A tryptophan sits in the middle of this site, next to a phenylalanine on the same helix. The target is an RNA-binding protein from Leptotrichiaceae, or possibly one domain of it. Every structure and binding outcome here comes from a prediction model, not from measurement.

Target sequence: MSKYLKTVSFWIDELIQDKDKYEIKEETQGKNLNIYVDVQKSCMGKIIGRNGNIITAIRNQINTISKKDKMNVKIIVKDI

Starting minibinder, 76 residues: MKVEEFIKLKFSIVESVLKDVGDEEMRNRLARGILANFYIEFDDESIAIKAMLEFAKELGLDEEFVKSVIKRVEEQ

This is the structural model for those sequences.
Amino acid sequence: MSKYLKTVSFWIDELIQDKDKYEIKEETQGKNLNIYVDVQKSCMGKIIGRNGNIITAIRNQINTISKKDKMNVKIIVKDI
Amino acid sequence: MKVEEFIKLKFSIVESVLKDVGDEEMRNRLARGILANFYIEFDDESIAIKAMLEFAKELGLDEEFVKSVIKRVEEQ
Repeated sequence: MSKYLKTVSFWIDELIQDKDKYEIKEETQGKNLNIYVDVQKSCMGKIIGRNGNIITAIRNQINTISKKDKMNVKIIVKDI
Repeated sequence: MKVEEFIKLKFSIVESVLKDVGDEEMRNRLARGILANFYIEFDDESIAIKAMLEFAKELGLDEEFVKSVIKRVEEQ
């Protein structure tokens, strides 16, 4: 489990607090890492936040790590 | 980058989001995520804990709050 997946998983678990309502996985190809966050539709607002402010904060925090590591990290949120 | 500069960078990125969240519980949830990010990001545990404590202090959160985050990250 990469440190990016650990960090994102921690945030999603904090926001939803029910592991049955989300799934998270990562996909790596070279310097590109995709983190897929599949959440129940009713939980999307908890991840996105008002005006996207929560998901933006999460992405910004991940970018401080990924820039240091010279990795391209994308967080992809979808309802299931 | 020095620990102090890194703390200020992390705080400046999320400060407006934390201020816009009127719900104290949701603010604390976001704060726990940021603290976990500090713990996971730094290779040196003592540096990580120092950064976490300084960030928590800026938000009025105590050492027990930080310890609970560390415990949970380690159980992950």

The binder lays its second helix across that aromatic pair, target Phe10 and Trp11. Its first helix follows the target from Asn53 to Thr64, and its fourth reaches target Phe10, Asp13 and Glu14.

## Mutant 1: I13M, L30I, G33A, V73Q

In the starting binder, Ile13 touches target Asn60, Leu30 meets target Ile54, the Gly33 backbone hydrogen-bonds to target Trp11, and Val73 rests on target Phe10. Changing all four is expected to hurt. The model cannot place this mutant reliably, so no single change can be blamed, and the start remains the running best.

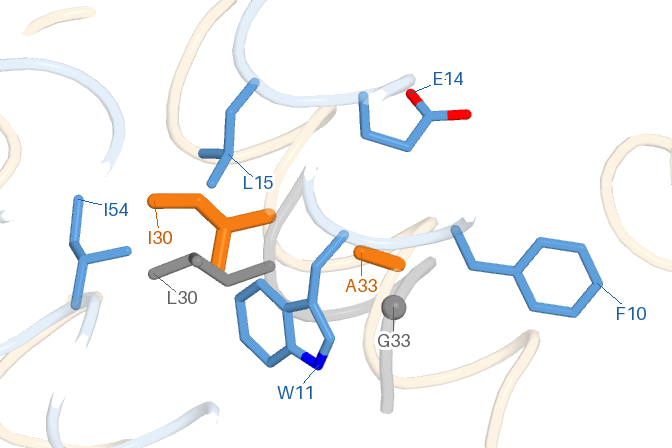
L30I and G33A near target Phe10, Trp11 and Ile54, with old side chains gray, new ones orange and target residues blue. Throughout, dashed lines are the polar contacts of just the one model drawn; the text counts only contacts that most of the models share.

## Mutant 2: L30I

On its own, L30I swaps the helix 2 leucine lying against target Ile54 for its isomer. Predicted affinity increases, and this becomes the running best. Binder Ile30 now leans on target Trp11, suggesting that a branch nearer the backbone fits the indole ring better.

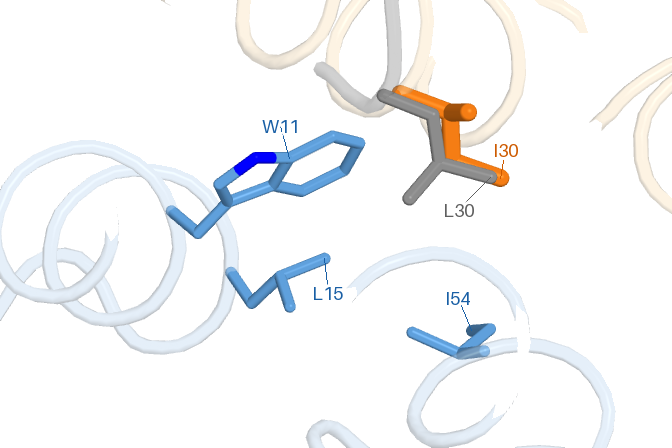
L30I beside target Trp11, Leu15 and Ile54.

## Mutant 3: R29Y, G33S

Binder Arg29 lies along target Glu14 and hydrogen-bonds to target Gln17, while binder Gly33 only grazes the aromatic pair. With both replaced, predicted affinity is much lower, and the pair is dropped. No dependable pose emerges. A rigid, neutral tyrosine may be a poor substitute for arginine beside an acid, but this mutant cannot separate the two changes.

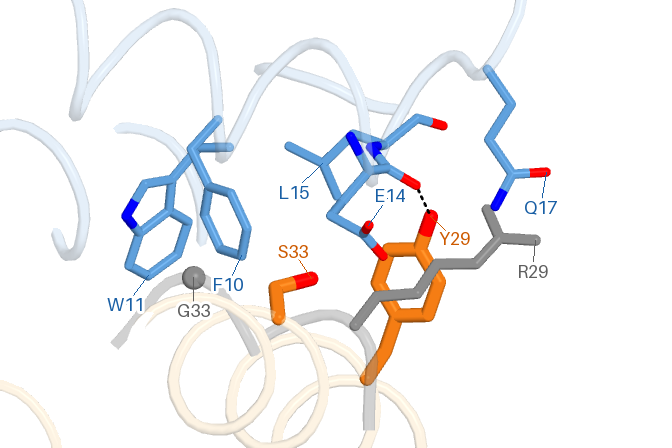
R29Y and G33S with target Phe10, Trp11, Glu14 and Gln17.

## Mutant 4: G33D

G33D puts an acid where glycine skims target Phe10 and Trp11. The change is expected to reduce affinity and is not kept. The pose is uncertain, but a carboxylate here would probably have to shed water against aromatic rings while sitting near the negative charge of target Glu14.

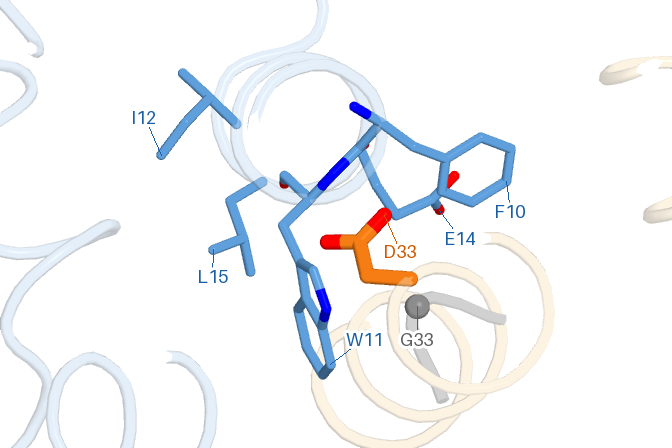
G33D laid onto the earlier design's pose, near target Phe10, Trp11 and Glu14.

## Mutant 5: A36E, Q76I

Binder Ala36 sits against target Phe10, and the binder's terminal Gln76 hydrogen-bonds to the backbone of target Lys6. The double mutant is far less likely to bind, by the model, and is set aside. Without a trustworthy pose, two explanations remain plausible: glutamate pushes bulk and charge onto a phenyl ring, and the isoleucine side chain cannot hydrogen-bond.

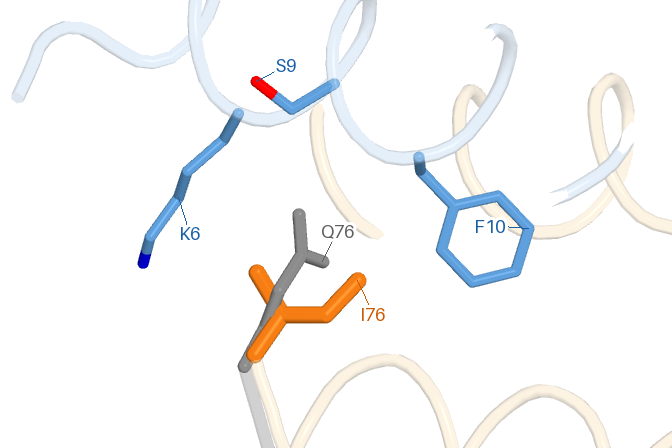
Q76I laid onto the earlier design's pose, beside target Lys6, Ser9 and Phe10.

## Mutant 6: G33S

G33S alone adds a small polar side chain where glycine hardly reaches the aromatic pair. Predicted affinity increases sharply, so serine joins Ile30 in the running best. Ser33 settles against target Trp11, and binder Arg29 and Gln76 gain packing with target Gln17 and Lys6, respectively. Serine probably fills a small gap without burying a charge. This also points to R29Y as the problem in mutant 3.

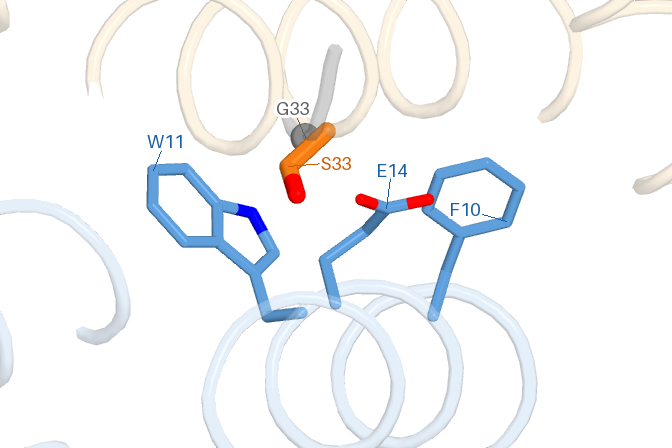
G33S next to target Phe10, Trp11 and Glu14.

## Mutant 7: R29S

R29S shortens the arginine that spans target Glu14 and Gln17 and hydrogen-bonds to the latter. This is expected to hurt badly, and the running best is unchanged. Serine touches and hydrogen-bonds to Glu14 but misses Gln17, and binder Lys10 loses its hydrogen bond to target Thr64. In this background, the serine's bond apparently does not repay those losses.

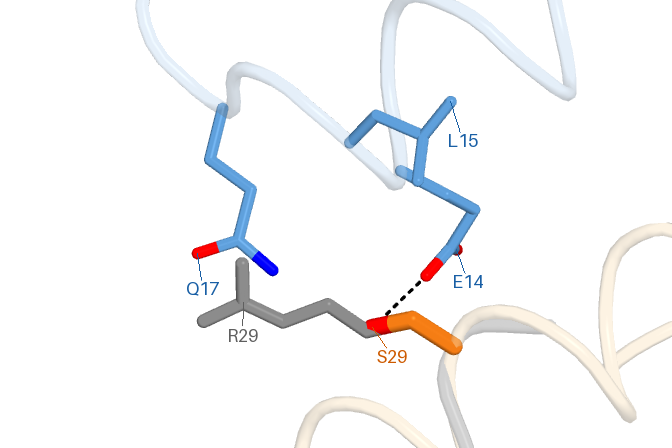
R29S alongside target Glu14, Leu15 and Gln17.

## Mutant 8: I30M

I30M replaces the isoleucine resting on target Trp11 with a longer, unbranched side chain. Predicted affinity decreases steeply, so isoleucine stays. The model finds no convincing pose. Leucine, isoleucine and methionine are all hydrophobic and similar in volume, so the preference here probably concerns shape and rigidity.

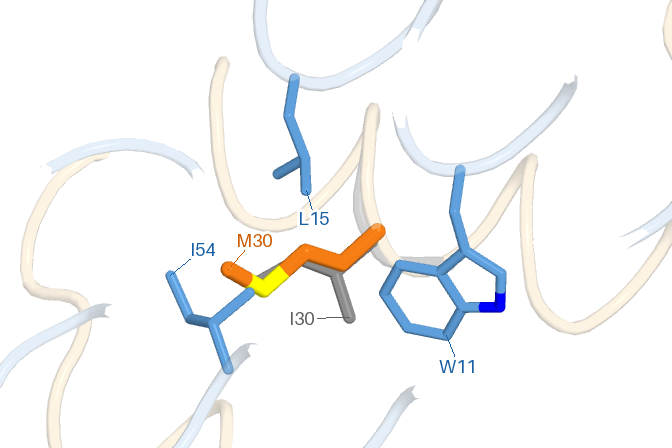
I30M with target Trp11, Leu15 and Ile54.

## Mutant 9: K10E, V17A

On binder helix 1, Lys10 hydrogen-bonds to target Gln61 and Thr64, and Val17 contacts target Asn53. Together the changes are expected to enhance affinity, and both are carried forward.

Binder Glu10 keeps a hydrogen bond to Gln61, and Ala17 makes a backbone hydrogen bond with Asn53. Binder Ile13 gains target Ala57 and Gln61, and Ile30 gains target Ile54, although binder Asn37 loses its bonds to target Trp11 and Gln61. The shorter side chains may let helix 1 settle closer, but neither can be credited alone.

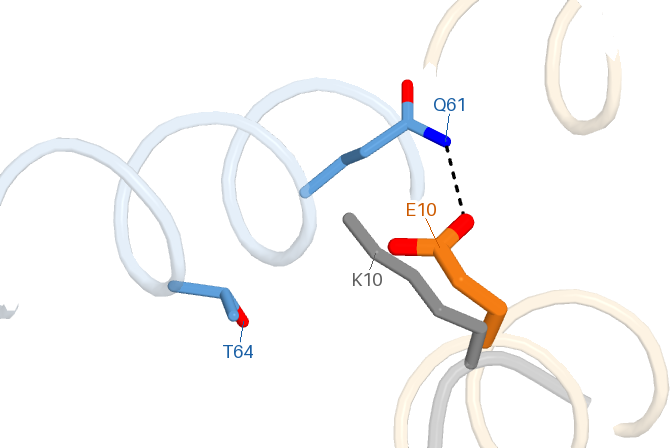
K10E facing target Gln61 and Thr64.

## Mutant 10: E25R

E25R reverses the charge of a helix 2 residue that just brushes target Gln17. Predicted affinity is about the same, and the running best stands. The arginine makes no lasting contact with the target, which suggests a position facing mostly solvent.

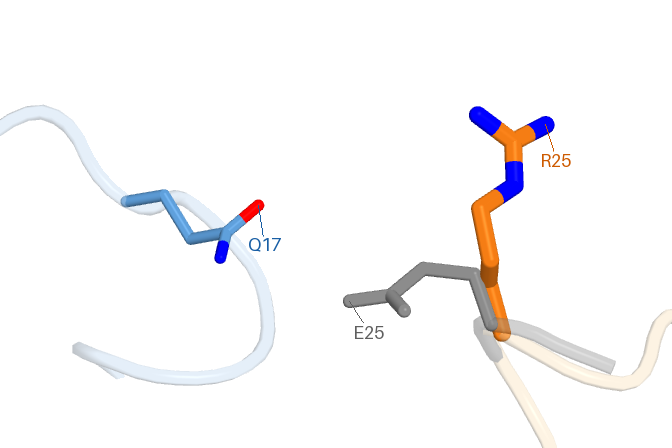
E25R near target Gln17.

## Mutant 11: R29S, N37A, D62T, R72K

Binder Arg29 contacts target Glu14 and Gln17, while Asn37 hydrogen-bonds to target Thr7 and touches target Gln61. Asp62, in a binder loop, has no steady partner on the target. Binder Arg72 lies on target Phe10 and forms salt bridges with target Asp13 and Glu14. With all four changed, predicted affinity is higher, and the whole set enters the running best.

Ser29 now hydrogen-bonds to both the backbone and side chain of Glu14. Ala37 still touches Gln61, Lys72 preserves the arginine's contacts, and Thr62 stays uninvolved. Binder Phe6, Leu9 and Met26 pick up target Ile65, Thr64 and Leu15, respectively. Since R29S alone is strongly disfavored, its companions seem to compensate, perhaps by reseating the helices.

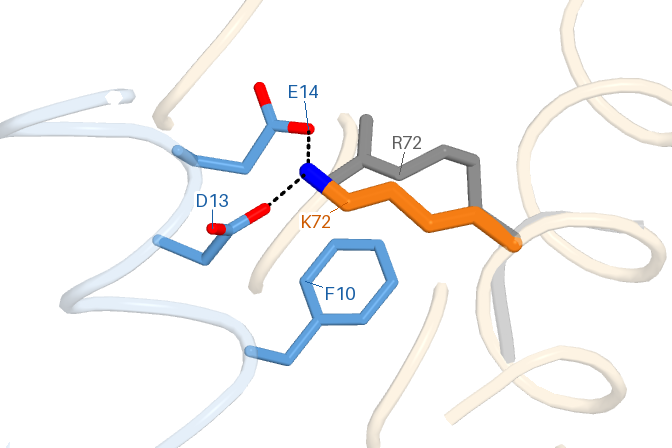
R72K with target Phe10, Asp13 and Glu14.

## Mutant 12: I13N, S29E

Binder Ile13 nestles among target Ala57, Asn60 and Gln61, and Ser29 holds target Glu14. Replacing both is expected to reduce affinity greatly, and neither change is kept. There is no reliable pose to inspect. Asparagine would give up nonpolar packing and glutamate would face another acid, so either could be responsible.

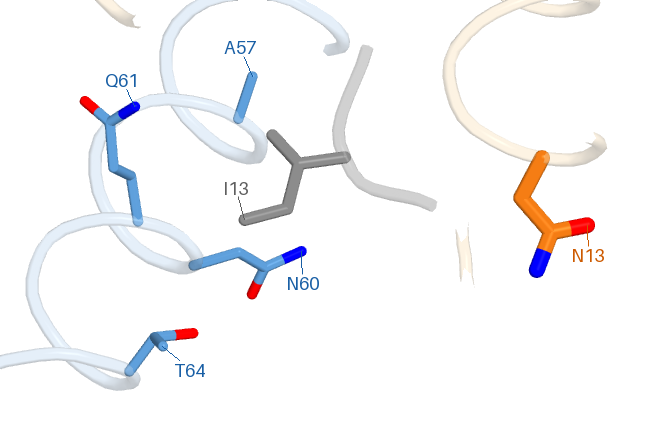
I13N laid onto the earlier design's pose, among target Ala57, Asn60, Gln61 and Thr64.

## Mutant 13: S33T

S33T adds a methyl group to the serine now touching both target Phe10 and Trp11. Predicted affinity is far lower, so serine stays. Threonine still meets both rings, but binder Ser29 loses its bond to the backbone of target Glu14, and binder Arg32 comes off Phe10. The extra branch probably wedges helix 2 slightly away.

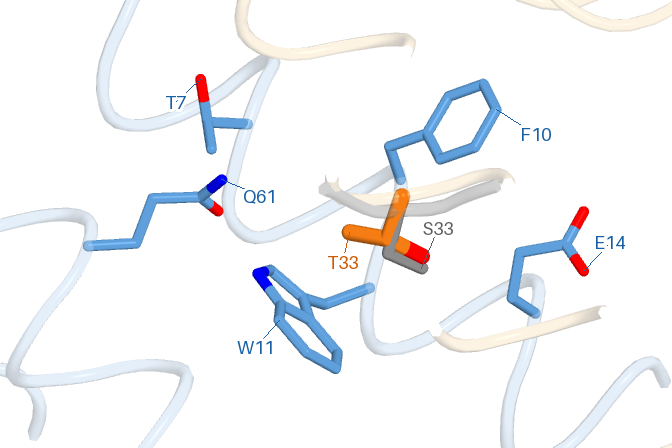
S33T amid target Thr7, Phe10, Trp11, Glu14 and Gln61.

## Mutant 14: A17M, A37F, I40P, K72P

Binder Ala17 and Ala37 meet target Asn53 and Gln61, respectively. Ile40 covers target Lys3, Lys6 and Thr7, and Lys72 engages target Phe10, Asp13 and Glu14. By the model, this mutant is much less likely to bind, and it is discarded. No clear pose survives. Prolines may disrupt helices 2 and 4, and the two enlarged side chains may crowd the interface.

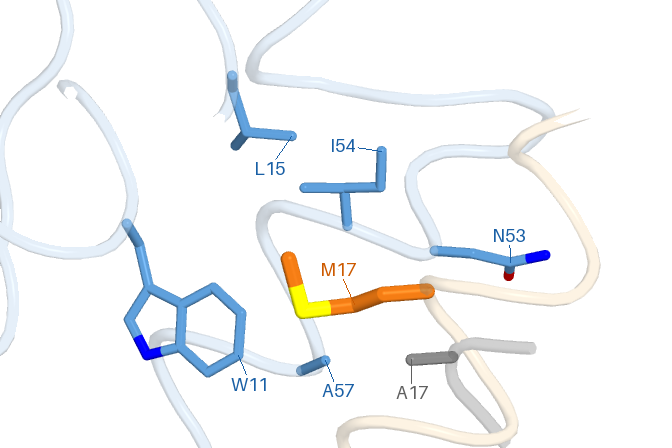
A17M near target Trp11, Asn53, Ile54 and Ala57.

## Mutant 15: E25A

E25A trims the glutamate at the fringe of target Gln17. Predicted affinity is essentially unchanged, and the change is not adopted. Alanine finds no steady partner on the target. With acidic, basic and small side chains faring alike, this position seems to contribute little.

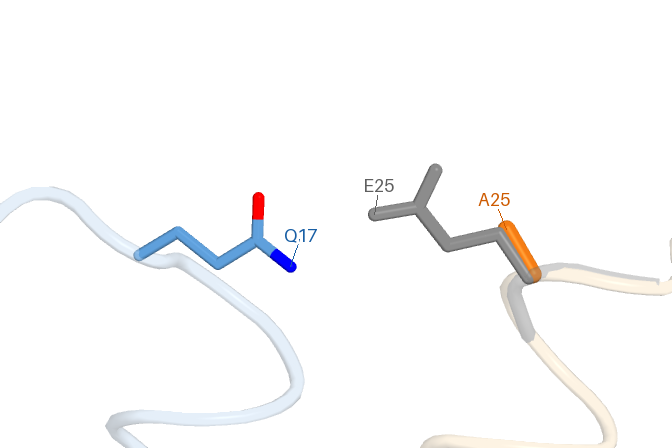
E25A beside target Gln17.

## Mutant 16: A17L, V69L

Binder Ala17 has its backbone hydrogen bond with target Asn53, while Val69, on helix 4, scarcely reaches target Phe10. Enlarging both is expected to hurt considerably, so the running best holds.

Leu17 contacts target Asn53, Ile54 and Ala57, and Leu69 rests on Phe10. However, the Asn53 hydrogen bond disappears, binder Ser29 loses part of its hold on target Glu14, and binder Arg32 leaves Phe10. The helix 2 losses resemble those of S33T, suggesting that added bulk props the interface open even as it makes local contacts.

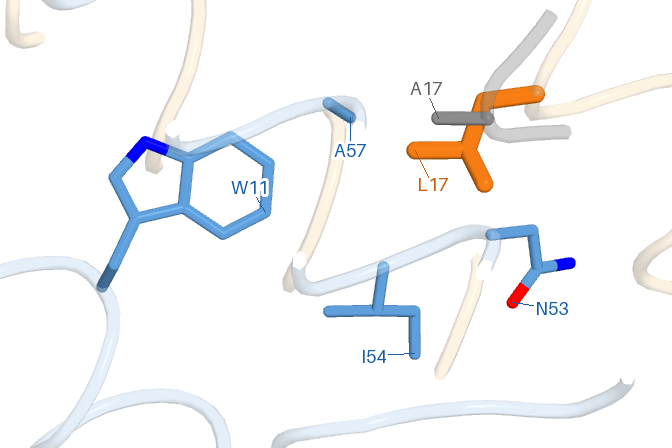
A17L with target Trp11, Asn53, Ile54 and Ala57.

## Mutant 17: E41H, Q76M

Binder Glu41 forms salt bridges with target Lys3 and Lys68 but sits near the like charge of target Asp69. Binder Gln76 bonds to the backbone of target Lys6 and touches target Phe10. Predicted affinity holds roughly level, and the changes are not retained. His41 hydrogen-bonds to target Thr7 and contacts target Lys3, Tyr4 and Ile65, while Met76 lies over target Lys6, Ser9 and Phe10. The new contacts seem to balance the lost polar ones.

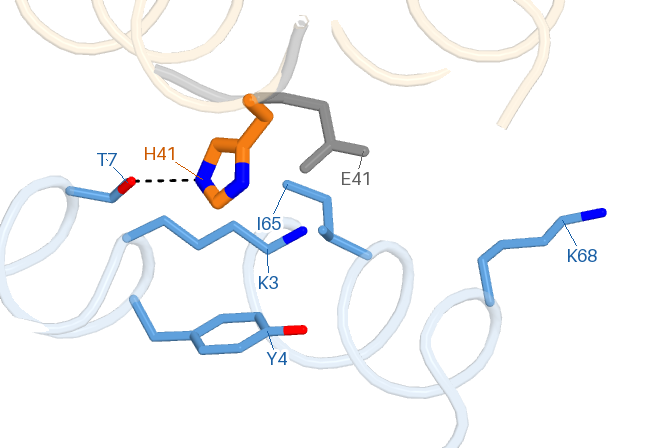
E41H among target Lys3, Tyr4, Thr7, Ile65 and Lys68.

## The overall best

Mutant 11 is the best design, carrying K10E, V17A, R29S, L30I, G33S, N37A, D62T and R72K. Its predicted affinity is far higher than that of the start, and its interface is modelled with confidence.

Final sequence: MKVEEFIKLEFSIVESALKDVGDEEMRNSIARSILAAFYIEFDDESIAIKAMLEFAKELGLTEEFVKSVIKKVEEQ

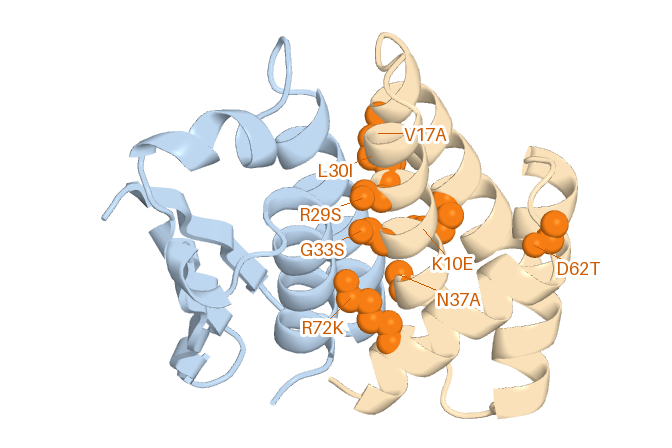
The whole final complex, with the target pale blue, the binder pale orange and side chains that differ from the start as orange spheres.

## What this target wants

The predictions favor a close fit around target Phe10 and Trp11. Single changes give the clearest evidence: binder position 30 prefers isoleucine to leucine or methionine, and position 33 prefers serine to glycine, aspartate or threonine.

Support elsewhere comes from combined changes and modelled contacts. The favored binder has alanines at 17, 36 and 37, hydrophobic Ile13 against target Ala57, Asn60 and Gln61, and a hydrogen-bonding partner for Gln61 at position 10. Positive side chains at binder 32 and 72 cover target Phe10 while pairing with the neighboring acids. Binder position 29 suits a hydrogen-bond donor near target Glu14, either arginine or, only with accompanying changes, serine. Positions 25, 41 and 76 appear more tolerant.

The predictions argue against acids facing the aromatic pair, prolines in the contacting helices, and extra bulk at binder positions 17 and 33, where a larger side chain may cost contacts along helix 2.